# Minibinder design review: a PBP-family phospholipid-binding protein

The target was a phospholipid-binding protein of the PBP family.

Target sequence: MAGIMLRSTAFNDHDMLPSRFAREGDNVSPPLEWAQVPESAAELVLFVEDPDAGKTPFLHWLVTGIAPSAAGAPEGGVPLGGREWPNDFGSTGWGGPHPPQGDDPHRYFFRLYALDRPLELPGTPRADEVHRLLAERDIASGTMVGTYSR

Starting binder, the initial template: MRSREFWERLGRAFDLLIRVYPLLTQEERKEMYDRFKEKYGPVTGENLLEEAEFVKREVERRRGR

Structure prediction before any mutation:
């Protein structure tokens, strides 16, 4: 499976996320940039989760329908063509880190998927459900990790 | 600045973690994370795949017995 280069101007892989992206800060999504999307992609899906948080990964941000021509998203913005979905806090769109006070830093995985055909989701997707649905359509992916503690 | 291989290894690490973490309690995940850090140092982008493989081997050892 081909690799997408996924990065941010606000943090490097495995850096602590600036607090403005956390729920206790401004609760805005980080800026993202990506490259090397396959020409055959029909849709991109952006997916942010904390797999350390419980029985199943905690969904922080899910954006589907992203135009294959998109090259990123601005801070606090949605990638071109993107539709945001409910996160595991119960709001729609980005829900920033809010790990229990005193925990070791939690890891927040930013994943961008290129799909060969459109993704179809139920109304309140769970992260594990999204992974199962993506596994049959993805042709490339990129990953980046931010950390956070409070 | 980072190579294609670096990003591909991050993706493989994630894919492995999401398959094995549901087989563990939250306490077991923290235990394995702490054991990895104690033995090999902090988890970074360079060794995340090794942590994921460490967790996989621990899951297999506990369930294969």

All structures and outcomes here were computed predictions, not measurements.

## Variant 1

Logged p.Asp15Tyr and p.Val43Tyr. Predicted affinity for the target worsened sharply. Asp15, in the binder's first helix, had formed a salt bridge with target Arg111, while the loop residue Val43 only grazed target His14 and Arg107. The variant could not be placed reliably, plausibly because tyrosine lacks the charge that suited Arg111.

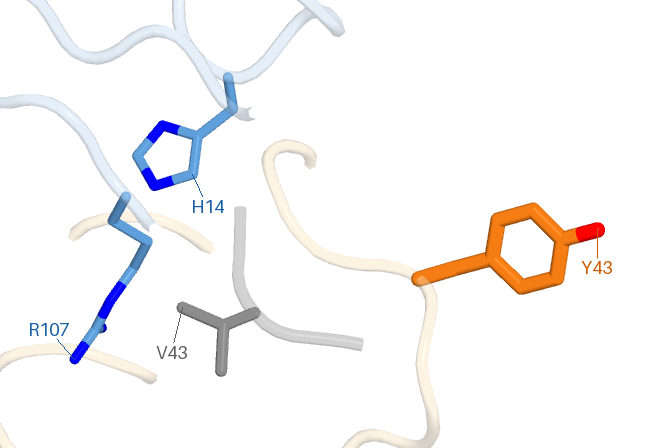
p.Val43Tyr overlaid on the template's pose near target His14 and Arg107, with old side chain gray, new orange and target residues blue. Each close-up shows one of several predicted models, with close polar atoms joined by dashes; a bond that most other predictions lack is treated as absent in the text.

## Variant 2

With p.Trp7Asn, p.Lys30Arg, p.Val43Thr and p.Thr44Phe, predicted binding strength was far lower than for the template. Binder Trp7 had rested against target Asp13, and Lys30, in helix 2, had paired with target Asp104. Both loop positions had been peripheral. No dependable pose emerged; since arginine kept the positive charge, losing tryptophan's broad surface was one possible cause.

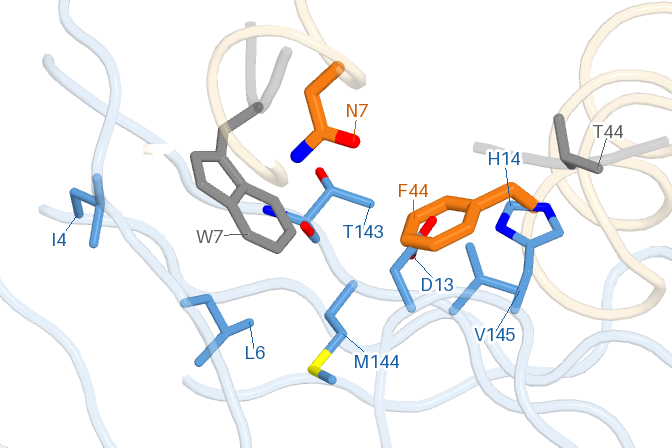
p.Trp7Asn and p.Thr44Phe overlaid on the template's pose near target Asp13, His14 and Thr143.

## Variant 3

What p.Met1Leu, p.Arg4Leu, p.Leu17Asn and p.Tyr21Phe produced was much weaker predicted binding. Binder Tyr21 had lain against target Pro51 and hydrogen-bonded to target Arg107, while the other positions contributed little contact. The variant's placement was uncertain, perhaps because phenylalanine lacks the hydroxyl or because polar Asn17 disturbed helix 1.

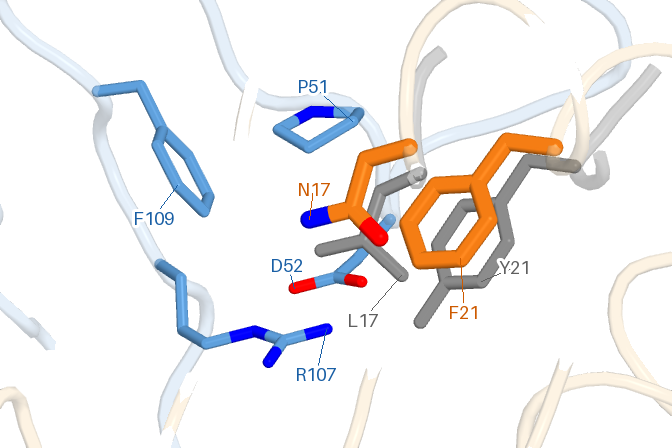
p.Tyr21Phe and p.Leu17Asn overlaid on the template's pose near target Pro51, Arg107 and Phe109.

## Variant 4

Logged p.Trp7Tyr and p.Phe14Tyr. Predicted affinity improved, and this variant became the template. Binder position 7 shifted its contact from target Asp13 to Met5. Tyr14 preserved phenylalanine's packing against target Glu49, Phe109, Arg111 and His131 and added a hydrogen bond to Glu49. A hydroxyl-bearing ring seemed to suit this partly polar patch, although either mutation could have driven the gain.

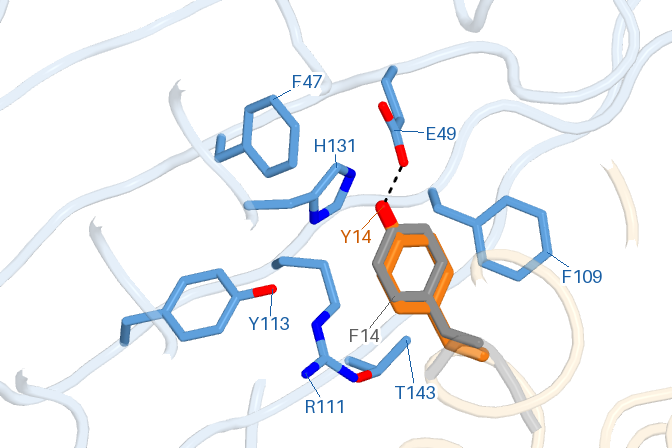
p.Phe14Tyr among target Glu49, Phe109, Arg111 and His131.

## Variant 5

Binding strength for the p.Lys37Tyr and p.Glu51Asp variant was predicted to fall far below the template's. Binder Lys37 had formed a salt bridge with target Asp104, and Glu51, in helix 3, another with target Arg107. Tyrosine removed one charge and aspartate shortened the other's reach, which may explain why no reliable pose was found.

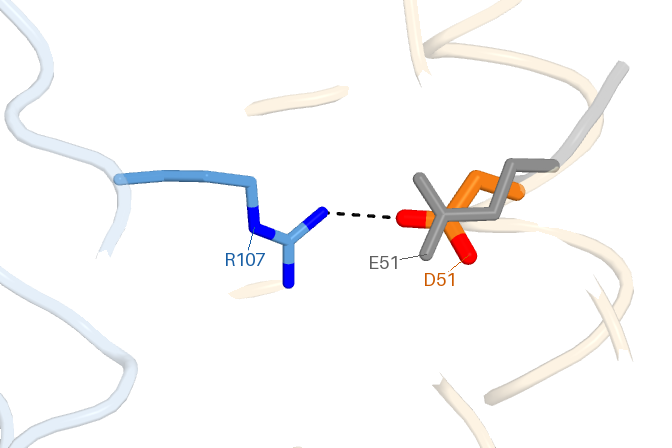
p.Glu51Asp beside target Arg107.

## Variant 6

What p.Arg29Tyr and p.Asp34Ile yielded was much weaker modelled binding. In helix 2, Arg29 had hydrogen-bonded to the backbone of target Gly54 and Lys55, while Asp34 sat near the similarly charged target Asp104. The complex was poorly defined, so any relief of repulsion was apparently outweighed, perhaps by losing arginine's long, flexible hydrogen-bond donor.

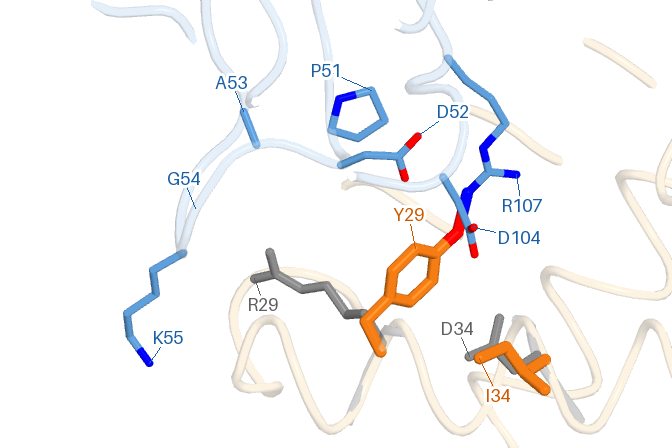
p.Arg29Tyr and p.Asp34Ile near target Gly54, Lys55 and Asp104.

## Variant 7

Logged p.Tyr7Trp, p.Tyr14Phe, p.Ile18Asp and p.Lys30Phe. Expected affinity worsened greatly, leaving no trustworthy pose. The first two mutations restored starting residues that had supported an interface, so suspicion fell on the others. Binder Asp18 put a charge where isoleucine had packed against target Pro57 and His131, and Phe30 could not form lysine's salt bridge with target Asp104.

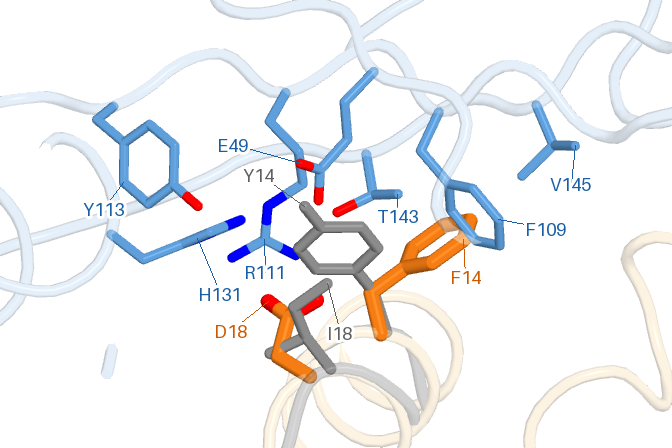
p.Tyr14Phe and p.Ile18Asp overlaid on the template's pose near target Glu49, Phe109 and His131.

## Variant 8

With p.Tyr7Ile and p.Gln26Arg, predicted binding strength was far higher than for the template, which this variant replaced. Binder Ile7 kept the contact with target Met5 and extended it to Gly142 and Thr143. In helix 2, Gln26 had hydrogen-bonded to the target's Asp52 backbone and touched Gly54; Arg26 instead bonded to the Ala53 backbone and formed a salt bridge with Asp103.

Binder Arg2 also engaged target Leu6, Asp13 and Thr143, while binder Arg29, Tyr33 and Gly45 each lost a contact. Broader packing and the new charge pair could both have helped.

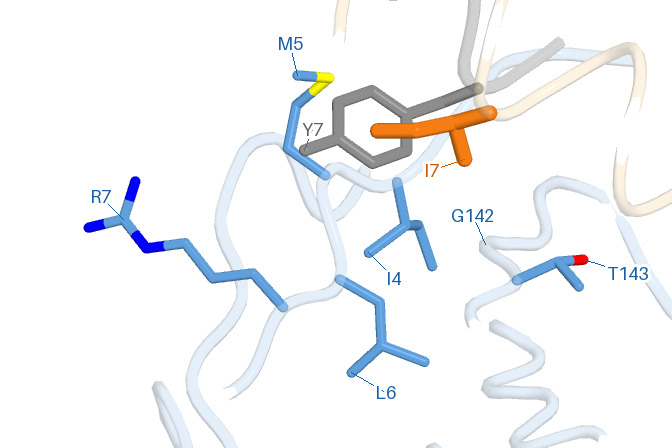
p.Tyr7Ile beside target Met5, Gly142 and Thr143.

## Variant 9

What p.Leu10Gln and p.Arg35Leu produced was much weaker predicted binding. In helix 1, Leu10 had packed against target Asp13, Thr143 and Val145. Gln10 retained only the Thr143 packing but hydrogen-bonded to Asp13, His14 and the Thr143 backbone. Binder position 35 stayed clear of the target. The new bonds may not have repaid the lost packing and the loss of binder Arg2's bonds to the target backbone.

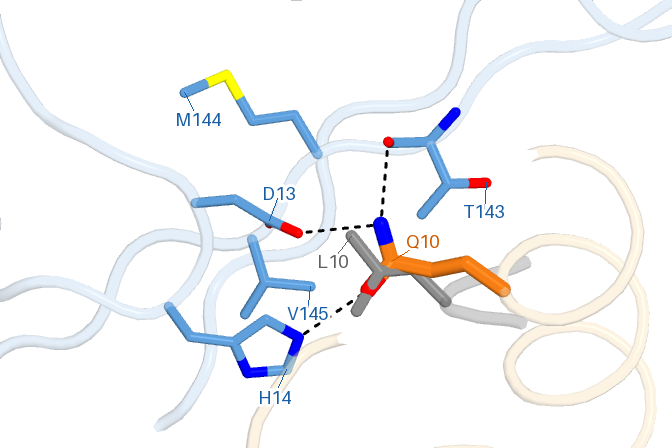
p.Leu10Gln near target Asp13, His14, Thr143 and Val145.

## Variant 10

Logged p.Leu10Gln and p.Arg57Glu. Computed affinity worsened. Binder Gln10 made the same hydrogen bonds as before, and position 57, in helix 3, had no lasting target contact with either residue. Despite gains elsewhere, binder Phe6 left target Asp13 and binder Ile7 left target Gly142 and Thr143, suggesting that glutamine unsettled helix 1 in this template.

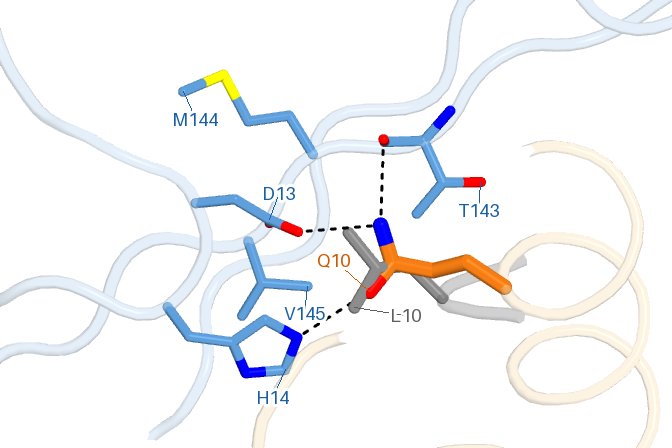
p.Leu10Gln beside target Asp13, His14 and Thr143.

## Variant 11

With p.Tyr14Phe, p.Ile18Tyr, p.Leu24Ile and p.Thr44Asn, predicted binding strength was far lower than for the template. Binder Tyr14 had hydrogen-bonded to target Glu49 and His131, and Ile18 had touched target Pro57; the two loop positions had little or no contact. The missing hydroxyl at 14 or added bulk at 18 may have prevented a well-defined pose.

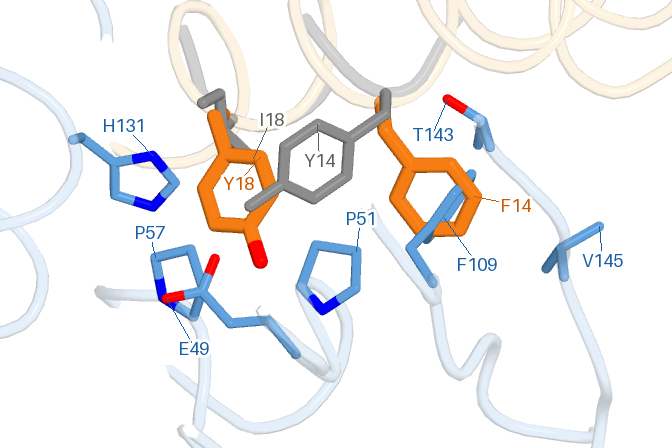
p.Tyr14Phe and p.Ile18Tyr overlaid on the template's pose near target Glu49, Pro57 and His131.

## Variant 12

What p.Arg2Lys, p.Arg4Leu, p.Arg29Pro and p.Leu48Gln gave was much weaker expected binding, with no credible placement. Binder Arg4 had been marginal, but Arg2 had bonded to target Leu6, Asp13 and Thr143, and Arg29 to the target's Gly54 backbone. Leu48, in helix 3, had packed against target His14 and Phe109. Proline probably strained helix 2, and glutamine may have spoiled that nonpolar contact.

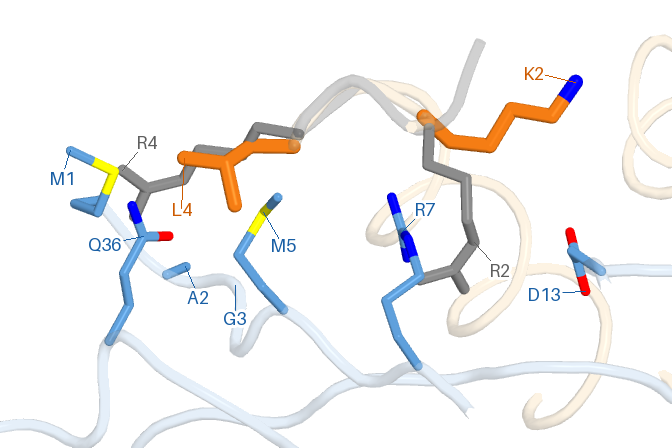
p.Arg2Lys and p.Arg4Leu near target Ala2, Met5, Asp13 and Gln36.

## Variant 13

Logged p.Arg4Ser and p.Asp34Asn. Predicted affinity worsened substantially. Binder Ser4 settled against target Ala2, where arginine had brushed several residues, and Asn34 removed the like-charge pairing with target Asp104. These local changes did not explain the decline. Binder Arg2's lost bonds to target Leu6, Asp13 and Thr143 may have contributed.

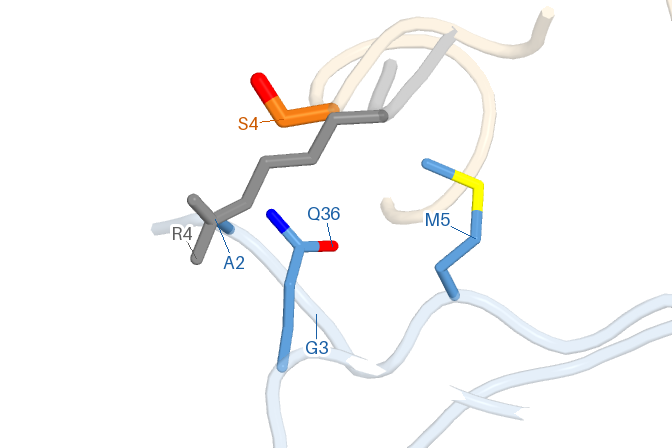
p.Arg4Ser near target Ala2, Gly3, Met5 and Gln36.

## Variant 14

With p.Ile7Tyr, p.Glu8Trp, p.Leu10Gln and p.Arg35Leu, predicted binding strength was higher than for the template, and this variant took its place. Binder Tyr7 packed against target Ile4, Met5 and Gly142 and formed a backbone-to-backbone hydrogen bond with Thr143. Trp8 reached target Met1, whereas glutamate had made no stable contact. Gln10 repeated its hydrogen bonds, and Leu35 remained outside the interface.

Binder Arg2 lost its bonds, but binder Tyr14, Tyr33 and Gly45 gained contacts with target Pro51, Arg107 and His14, respectively. Because Gln10 and Leu35 had fared badly in variant 9, the difference lay in Tyr7, Trp8 or both, probably through packing against the target's N-terminal segment.

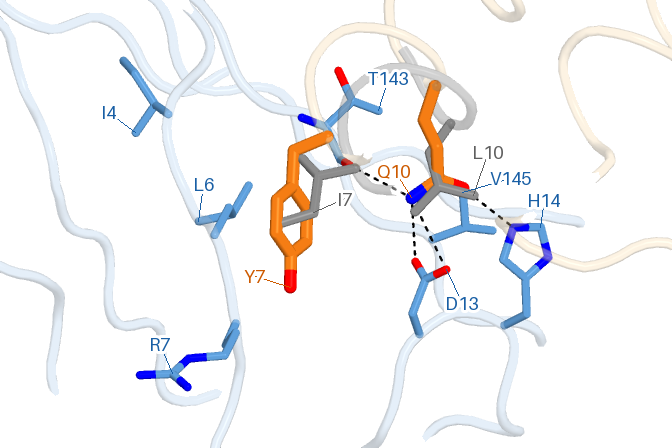
p.Leu10Gln and p.Ile7Tyr near target Ile4, Asp13, His14 and Thr143.

## Variant 15

What p.Tyr7Trp and p.Tyr14Leu produced was much weaker modelled binding. Binder Trp7 kept most of tyrosine's contacts but lost target Gly142. Leu14 still touched target Glu49, Pro51 and Phe109, but lost the Glu49 hydrogen bond and the Arg111 packing. Binder Tyr33 also left target Arg107. Removing the ring and hydroxyl at 14 seemed the likelier cause, though it was not isolated.

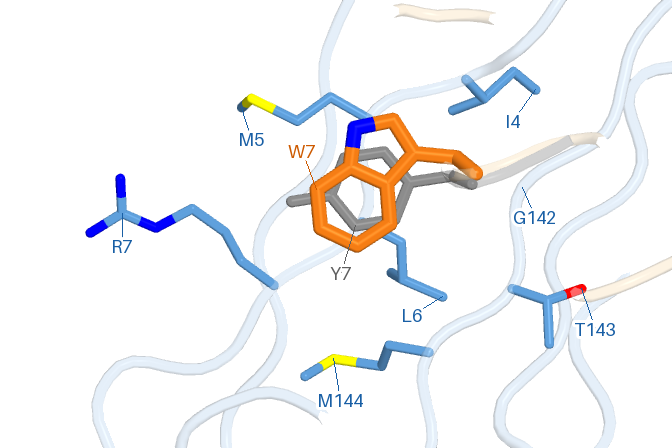
p.Tyr7Trp near target Ile4, Met5, Gly142 and Thr143.

## Variant 16

Logged p.Gln10Glu and p.Arg26Gln. Predicted affinity worsened sharply. Binder Glu10 kept the hydrogen bond to target His14, lost those to Asp13 and Thr143, and placed a negative charge beside Asp13. Gln26 traded the salt bridge with target Asp103 for bonds to the Asp52 and Ala53 backbone. Binder Tyr7, Tyr21 and Tyr33 also lost packing. Both mutations plausibly matched the target's acidic residues less well.

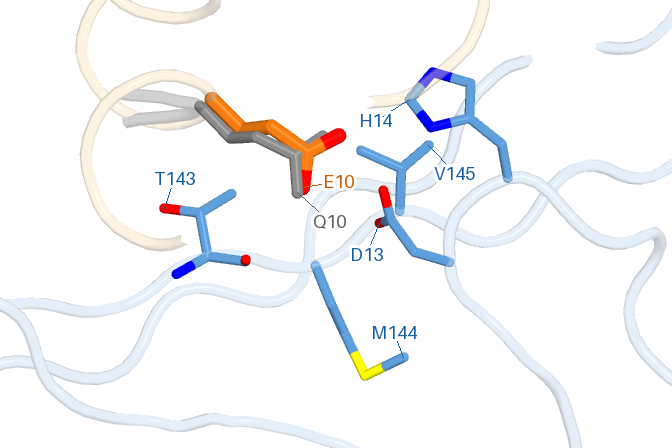
p.Gln10Glu beside target Asp13, His14 and Thr143.

## The best design and what the target favored

Variant 14 was the overall best, with a confidently modelled interface and far stronger predicted binding than the starting binder. It carried p.Trp7Tyr, p.Glu8Trp, p.Leu10Gln, p.Phe14Tyr, p.Gln26Arg and p.Arg35Leu.

Final sequence: MRSREFYWRQGRAYDLLIRVYPLLTREERKEMYDLFKEKYGPVTGENLLEEAEFVKREVERRRGR

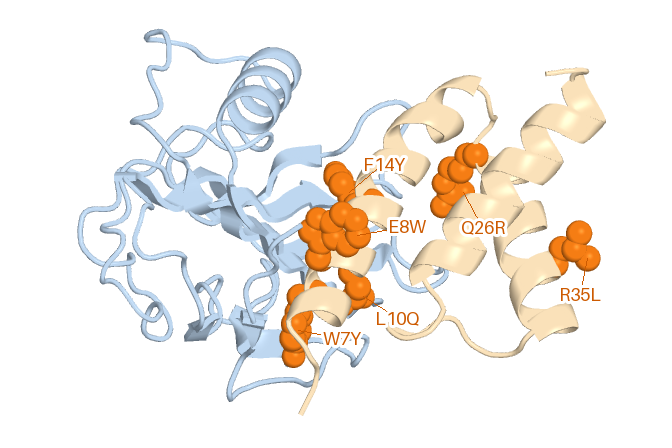
The final complex, with the target pale blue, the binder pale orange and side chains differing from the start as orange spheres.

Mutations always came in groups, so preferences at single positions remained inferences. In binder helix 1, the predictions favored tyrosine at 14 for target Glu49, Phe109 and Arg111, an acid at 15 for Arg111, a compact hydrophobe at 18 for Pro57, and tyrosine at 21 for Pro51 and Arg107. Isoleucine or tyrosine at 7 suited target Met5 and Gly142. Glutamine at 10 appeared in an improvement only alongside Tyr7 and Trp8.

Beyond that helix, they favored positive charges at binder positions 26 and 30 for target Asp103 and Asp104, arginine at 29 for the Gly54 backbone, leucine at 48 for His14 and Phe109, and glutamate at 51 for Arg107. They argued against removing these charge pairs, placing acids at binder positions 10 or 18, losing the hydroxyls at 14 or 21, or putting proline in helix 2.